# A nanobody against a Nocardioides ECF sigma factor

The target is an ECF-subfamily RNA polymerase sigma-70 factor, possibly just one domain: MDADQFEACWHAHIRRVVAYAERHVGRDASYDVAASTFLTAWRTWETIPSEPLPWLISVARGHVRNHHRSLRRRAGLEQRLELLDTSAATGADTGVTATERAEALRVLAAMPEQDREALLLVAWEGLTTEQAAEVLGCRPGTLRMRLHRARARIESTSSNPLPLSRSVQ

The starting nanobody, numbered sequentially rather than by an antibody scheme: QVQLQESGGGLVQAGGSLRLSCAASGITISDYSMAWYRQTPGKQRERIAIILSWGSTEYVDSVKGRFTISRDDAKNTMYLQMNSLIPEDTAVYYCNLILIRDGDVPQFWGRGTQVTVSS

Structure prediction before any mutation:
Amino acid sequence: MDADQFEACWHAHIRRVVAYAERHVGRDASYDVAASTFLTAWRTWETIPSEPLPWLISVARGHVRNHHRSLRRRAGLEQRLELLDTSAATGADTGVTATERAEALRVLAAMPEQDREALLLVAWEGLTTEQAAEVLGCRPGTLRMRLHRARARIESTSSNPLPLSRSVQ
Amino acid sequence: QVQLQESGGGLVQAGGSLRLSCAASGITISDYSMAWYRQTPGKQRERIAIILSWGSTEYVDSVKGRFTISRDDAKNTMYLQMNSLIPEDTAVYYCNLILIRDGDVPQFWGRGTQVTVSS
């Protein structure tokens, strides 16, 4: 539509889209995912709602999944842990021990994918439960149940060393 | 095969009302965003209303307060209730379904229904 509107959307959301992608495909590939996401946004600008972030994350999730398929290999626990560890580095400032942080990351990396995705979309991407449910293709009640399970697993580590226990909107 | 079919258009006097329907087949609409567009000759299609997959609705200013988008998941049908019609609402109205899949945003379109508002 309008190059100025697109530029404003880019500036408002590019960091969030890159951060989302980095958590799933690593830093090098995250820029390709983000570029593909915003290329799709440019091509289909007229379809984007007034609050674009959930739409952008939905498109980015598709590119993340394409990336994983092209590798012909599922990420193992060790690779997932490494990506989460890298992404969570900026949240390691609350006086939590390295041991407590490492344990929380292991729990996060090991939980079922659908529960982890639900938690990260809400806690790290800041989506509401309805928005996260749309991104994941499930009903809001299902999303809330996944969040409950994910939080229970994290809380079993006796601390909250990551910024994962934010209020759900 | 996804198909969308509009109905309910026609000739109406200014101040009148119409309800457009968009019946869908080959896809269950409850999980997708859908929209109404309109087009006058020689101009690009304009999105006038959208209903998001989680139920939120948005309207362009020119129809806000007069038009209401809704859907009935049991009938797999989207609606546009158009009240207080003015001659400027005369256009071909199209329904649109937006699918986000694999990083793409394929769109499906109906064939359109004519709405003519006479003064």

The site spans the target's helical residues around T40, W55 and H63, its I48–E51 loop, and a helix carrying E130 and E134. The nanobody's CDR3 lies against the first region, while CDR2 meets the other two. All structures here are predicted, and the binding outcomes are computed from them rather than measured.

## CDR3 and CDR2 across the target helices

Step 1 swaps S to W at position 53, D to L at 102 and G to N at 103, and the binder is predicted to fall far below the baseline, our starting design. Originally, binder D102 forms a salt bridge with target R69, G103 hydrogen-bonds through its backbone to target T40 and H63, and S53 only grazes target E134. The variant has no reliable pose, but losing the charge and crowding the glycine site are plausible causes.

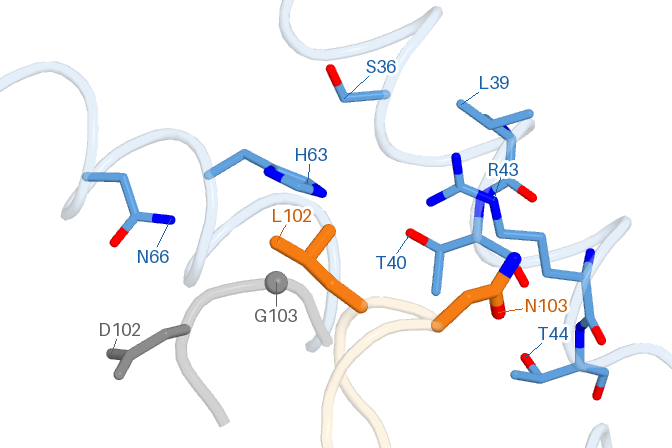
G103N and D102L overlaid on the earlier pose near target T40, H63 and N66, with old side chains gray, new ones orange and target residues blue. The close-ups each come from a single predicted structure, whose polar contacts are dashed; the text follows the consensus of the predictions, so the two can differ.

Step 2 tries I to Y at position 100, D to A at 102 and G to M at 103. For predicted binding, this is strongly detrimental, leaving no trustworthy pose. Binder I100 normally rests against target W55, S58 and V59, where tyrosine may be too large, though the salt bridge and glycine are gone too.

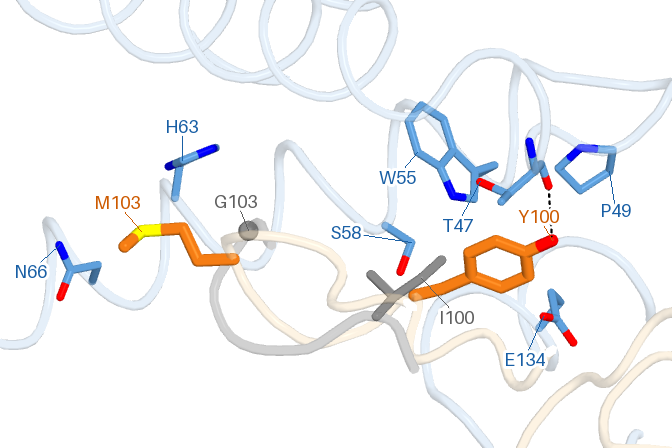
I100Y and G103M with target W55, S58, H63 and N66.

Step 3 introduces S to G at position 33, E to H at 58 and I to R at 100, and what you get is a steep decline in modelled binding. Binder S33 hardly touches the target, but E58 lies against target P49 and hydrogen-bonds to the side chain and backbone of target S50. The new placement is uncertain; histidine may miss those bonds, and arginine brings charge to a largely nonpolar patch.

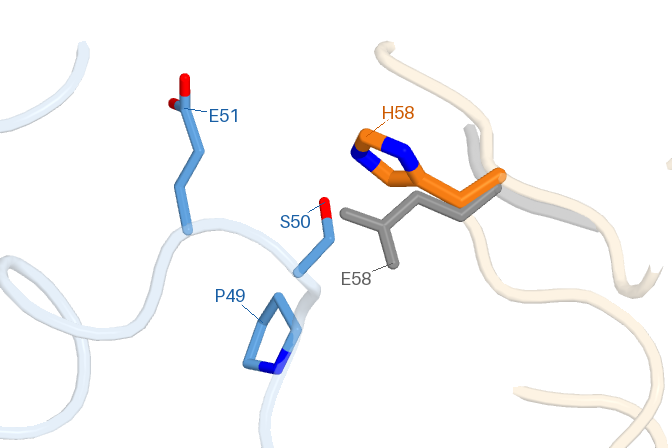
E58H overlaid on the earlier pose beside target P49, S50 and E51.

Step 4 assesses L to V at position 52, S to Q at 53, I to A at 100 and G to H at 103; the binder badly underperforms the baseline in prediction. Binder L52 normally covers target P49. With no dependable pose, the cause is open, but alanine likely leaves a gap against target W55.

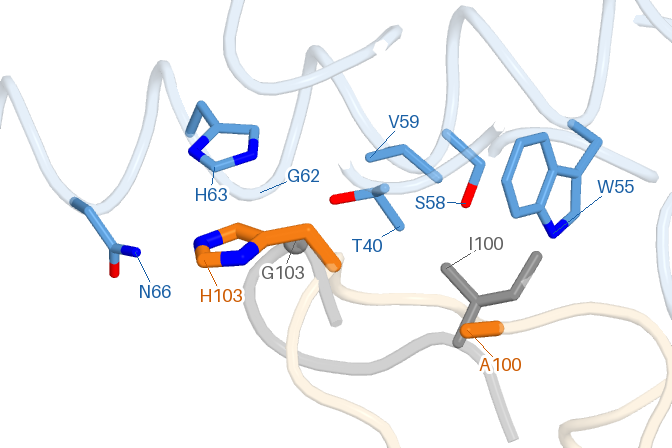
G103H and I100A with target T40, W55, V59 and H63.

Step 5 combines S to K at position 53, W to K at 54, E to S at 58 and G to Y at 103. The expected effect on binding is very harmful. Binder W54 had rested on target E130 and E134. Lysines might seem natural partners for those acids, but they come with changes to E58 and G103, and no convincing complex emerges.

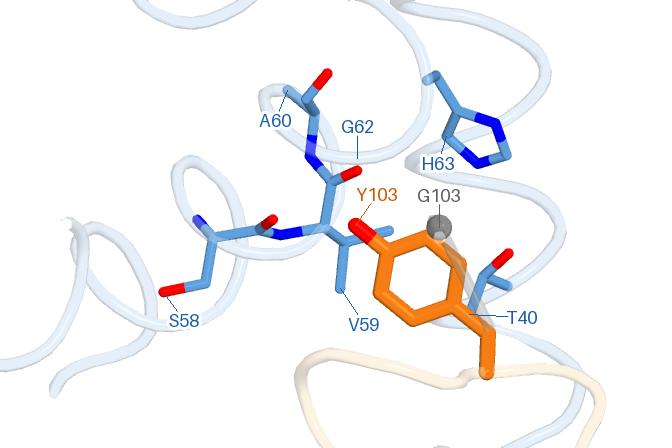
G103Y overlaid on the earlier pose near target T40, G62 and H63.

Step 6 brings in Q to H at position 107 alone, and predicted binding drops sharply. Binder Q107 hydrogen-bonds to target E46 and leans on T47, whereas the histidine variant cannot be placed with confidence. A rigid ring may fit this edge less well than a flexible amide.

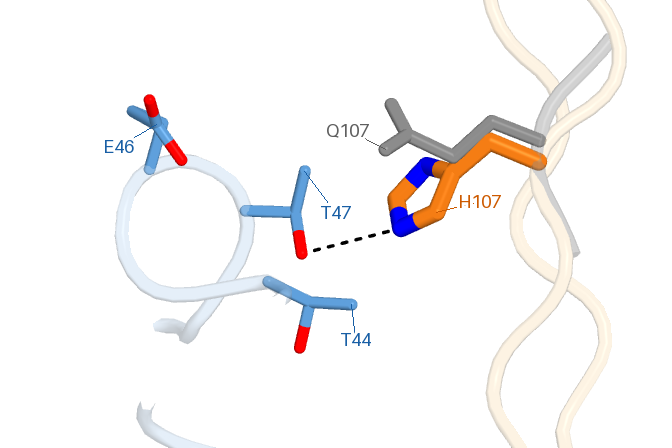
Q107H with target T44, E46 and T47.

## Around the target's P49 loop

Step 7 tests I to L at position 50, and the binder is predicted to outperform the baseline. Isoleucine merely brushes target T47, while leucine settles against target P49. Branching one carbon farther out apparently brings the same nonpolar bulk to the proline ring. This becomes the baseline.

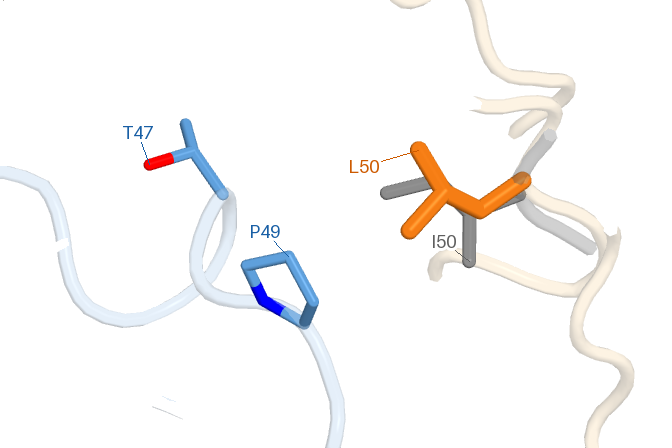
I50L with target T47 and P49.

Step 8 makes L to F at position 52, G to A at 103 and D to L at 104. For computed binding, the set is highly detrimental, with no credible pose. Binder D104 only skims target T40 and R43. Even a methyl at 103 might obstruct the backbone's close approach, but phenylalanine could equally crowd target P49.

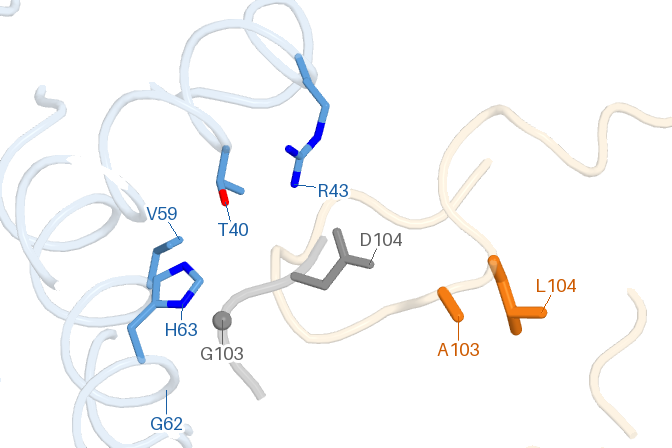
G103A and D104L overlaid on the earlier pose near target T40, R43 and H63.

Step 9 introduces S to Y at position 33, and you get essentially no shift in predicted binding. Serine has no stable contact, whereas tyrosine reaches target P49 and hydrogen-bonds to E134. Meanwhile binder V105 loses touch with target T47, which may offset the gain. The baseline keeps serine.

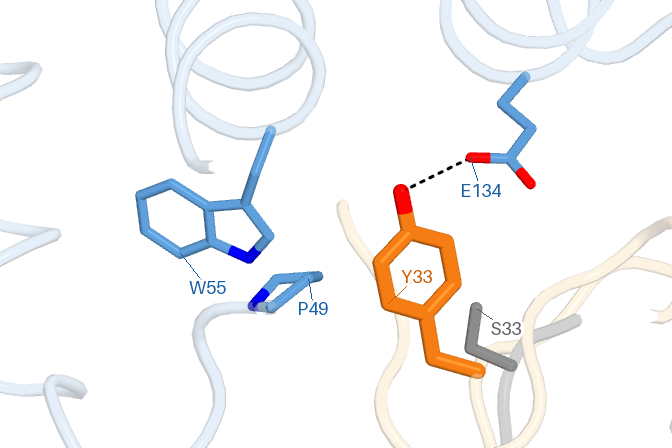
S33Y with target P49, W55 and E134.

Step 10 assesses L to I at position 50, E to Q at 58, I to L at 100 and D to S at 102; the modelled binder trails the baseline by a wide margin. No reliable pose remains. These mild-looking swaps undo step 7, reshape the side chain against target W55, and neutralize the acids facing target S50 and R69, so the costs may add up.

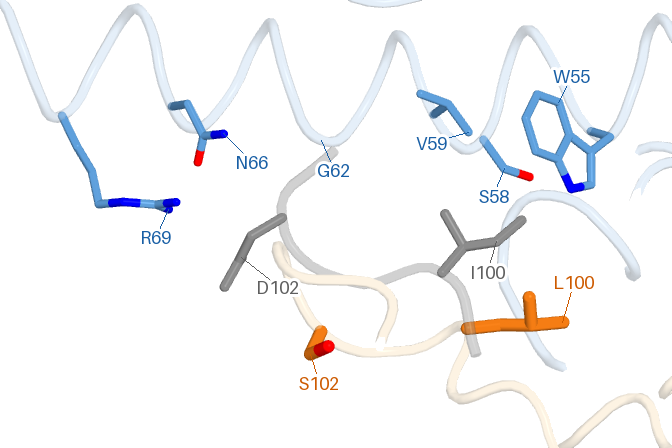
I100L and D102S overlaid on the earlier pose near target W55, V59 and R69.

Step 11 tries L to F at position 52, W to R at 54, E to N at 58 and G to Q at 103. For binding, the prediction is severely unfavorable, and the placement uncertain. Binder W54 sits on target E130 and P140 in this baseline. Arginine replaces that ring, while asparagine at 58 may be too short for target S50; no one swap can be blamed.

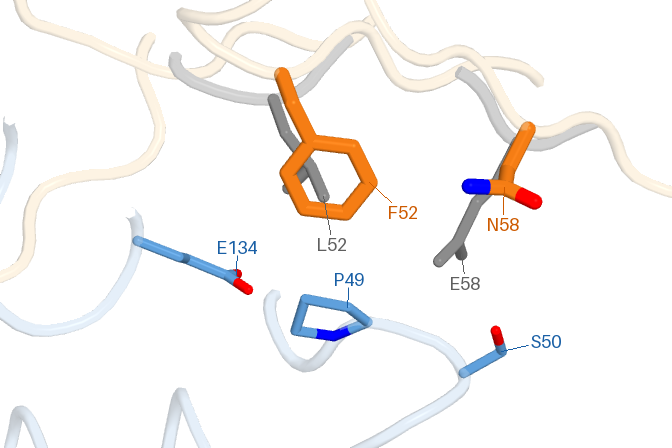
E58N and L52F overlaid on the earlier pose near target P49, S50 and E134.

## The E134 helix, P49 and the interface rim

Step 12 introduces D to G at position 31, S to Y at 33 and W to N at 54, and predicted binding improves. Binder 31 goes from no stable contact to grazing target G137. Y33 lies against target P49, W55 and E134, hydrogen-bonding to the last. N54 trades tryptophan's packing for a hydrogen bond to the target E130 backbone and contact with A133 and E134.

Binder S53 also gains a bond to the target E134 backbone, although binder Y37 loses its bond to the target E46 backbone and V105 leaves T47. Tyrosine alone is neutral, so the gain seems to need one or both companions, perhaps because a smaller residue at 54 lets CDR2 approach more closely. All three swaps enter the baseline.

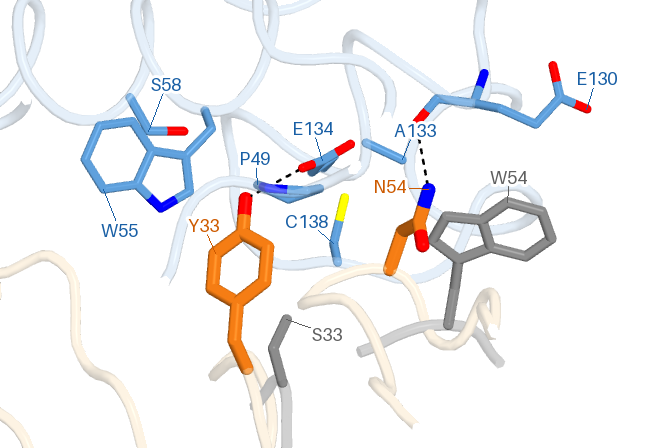
W54N and S33Y with target P49, W55, E130, A133 and E134.

Step 13 tests L to S at position 50, and the binder is expected to do far worse than the baseline. Leucine's contact with target P49 gives way to an unresolved pose. Alongside step 7, this suggests the position needs nonpolar bulk, ideally in leucine's shape.

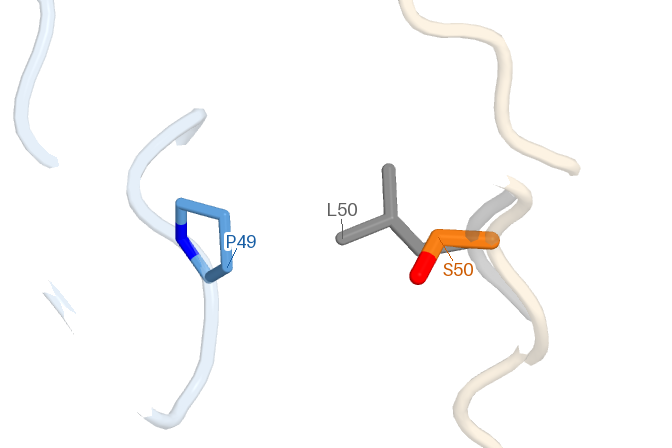
L50S overlaid on the earlier pose beside target P49.

Step 14 swaps L to V at position 52, which is about neutral for predicted binding. Valine still covers target P49 and adds E134, but binder G103 loses its bond to target T40, and Q107 lets go of target E46 and T47. Those Q107 contacts thus look dispensable here, so their loss may not explain step 6. The baseline retains leucine.

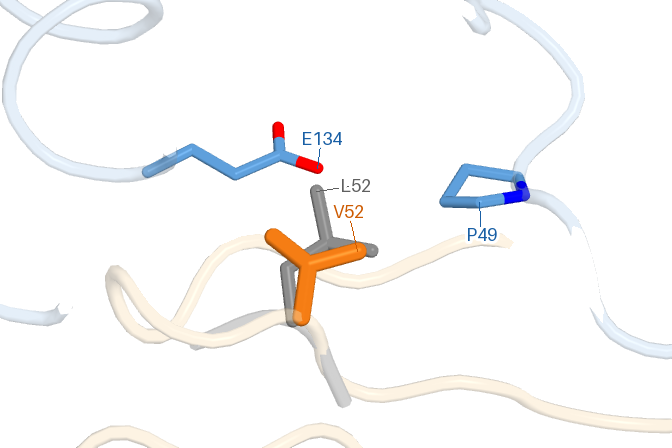
L52V with target P49 and E134.

Step 15 introduces L to M at position 52, D to Y at 102 and V to Y at 105, and the result is a large decline in computed binding. Binder V105 had nestled against target T40, T44 and W55. The variant's pose is unreliable, but tyrosine may overfill that spot, and at 102 it cannot pair charges with target R69.

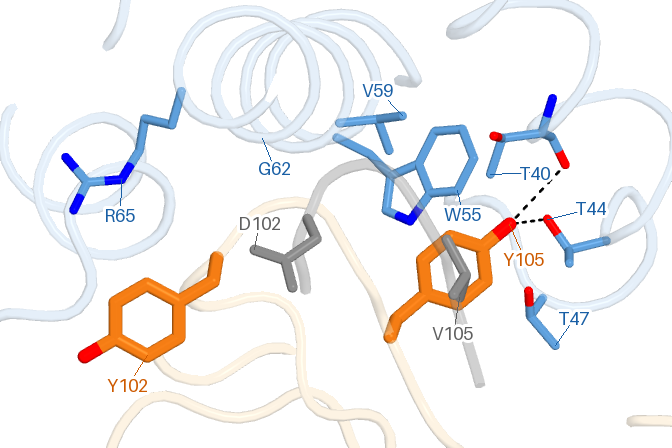
V105Y and D102Y with target T40, T44, W55 and R65.

Step 16 assesses Y to H at position 32, S to G at 56, R to A at 101 and P to T at 106; the binder beats the baseline in prediction. None of these positions holds a lasting target contact before or after. Elsewhere, binder Y37 regains the target E46 backbone and L52 reaches target E134, while G103 loses target T40. The contacts do not clearly explain the gain, though altered loop shape might. All four swaps are kept.

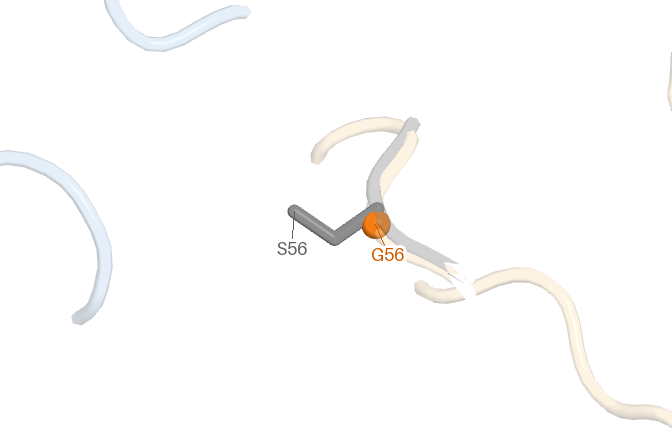
S56G, with no target residue close enough to draw.

## The whole interface

The best design carries steps 7, 12 and 16, has a confidently modelled interface, and is predicted to bind far better than the start: QVQLQESGGGLVQAGGSLRLSCAASGITISGHYMAWYRQTPGKQRERIALILSNGGTEYVDSVKGRFTISRDDAKNTMYLQMNSLIPEDTAVYYCNLILIADGDVTQFWGRGTQVTVSS

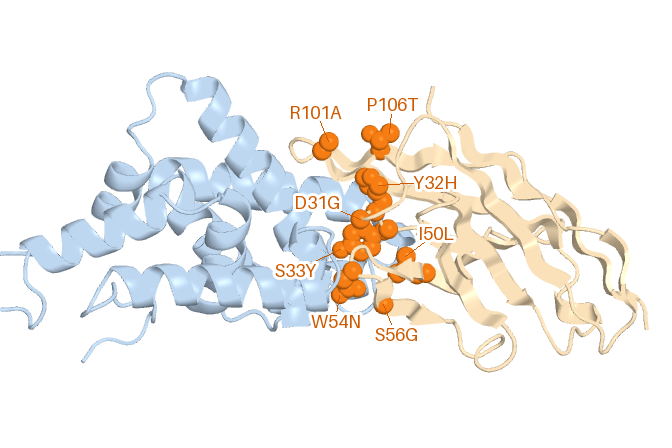
The final complex, with the target pale blue, the binder pale orange and changed side chains as orange spheres.

The predictions favor nonpolar cover for target P49, with leucine at binder 50 and leucine or valine at 52. Along the target's E134 helix, they favor Y33 together with small polar S53 and N54, which hydrogen-bond to its backbone. Binder E58 holds target S50, and framework Y37, R45 and R47 engage target E46.

In CDR3, the favored pattern is compact, nonpolar I100 and V105 against target W55, acidic D102 for target R69, and glycine at 103 beside target H63. The clearest swaps to avoid are serine at 50 and histidine at 107. Every variant replacing E58, I100, D102, G103 or V105 also fares far worse in prediction, but always alongside other swaps, so keeping each is prudent rather than a proven requirement.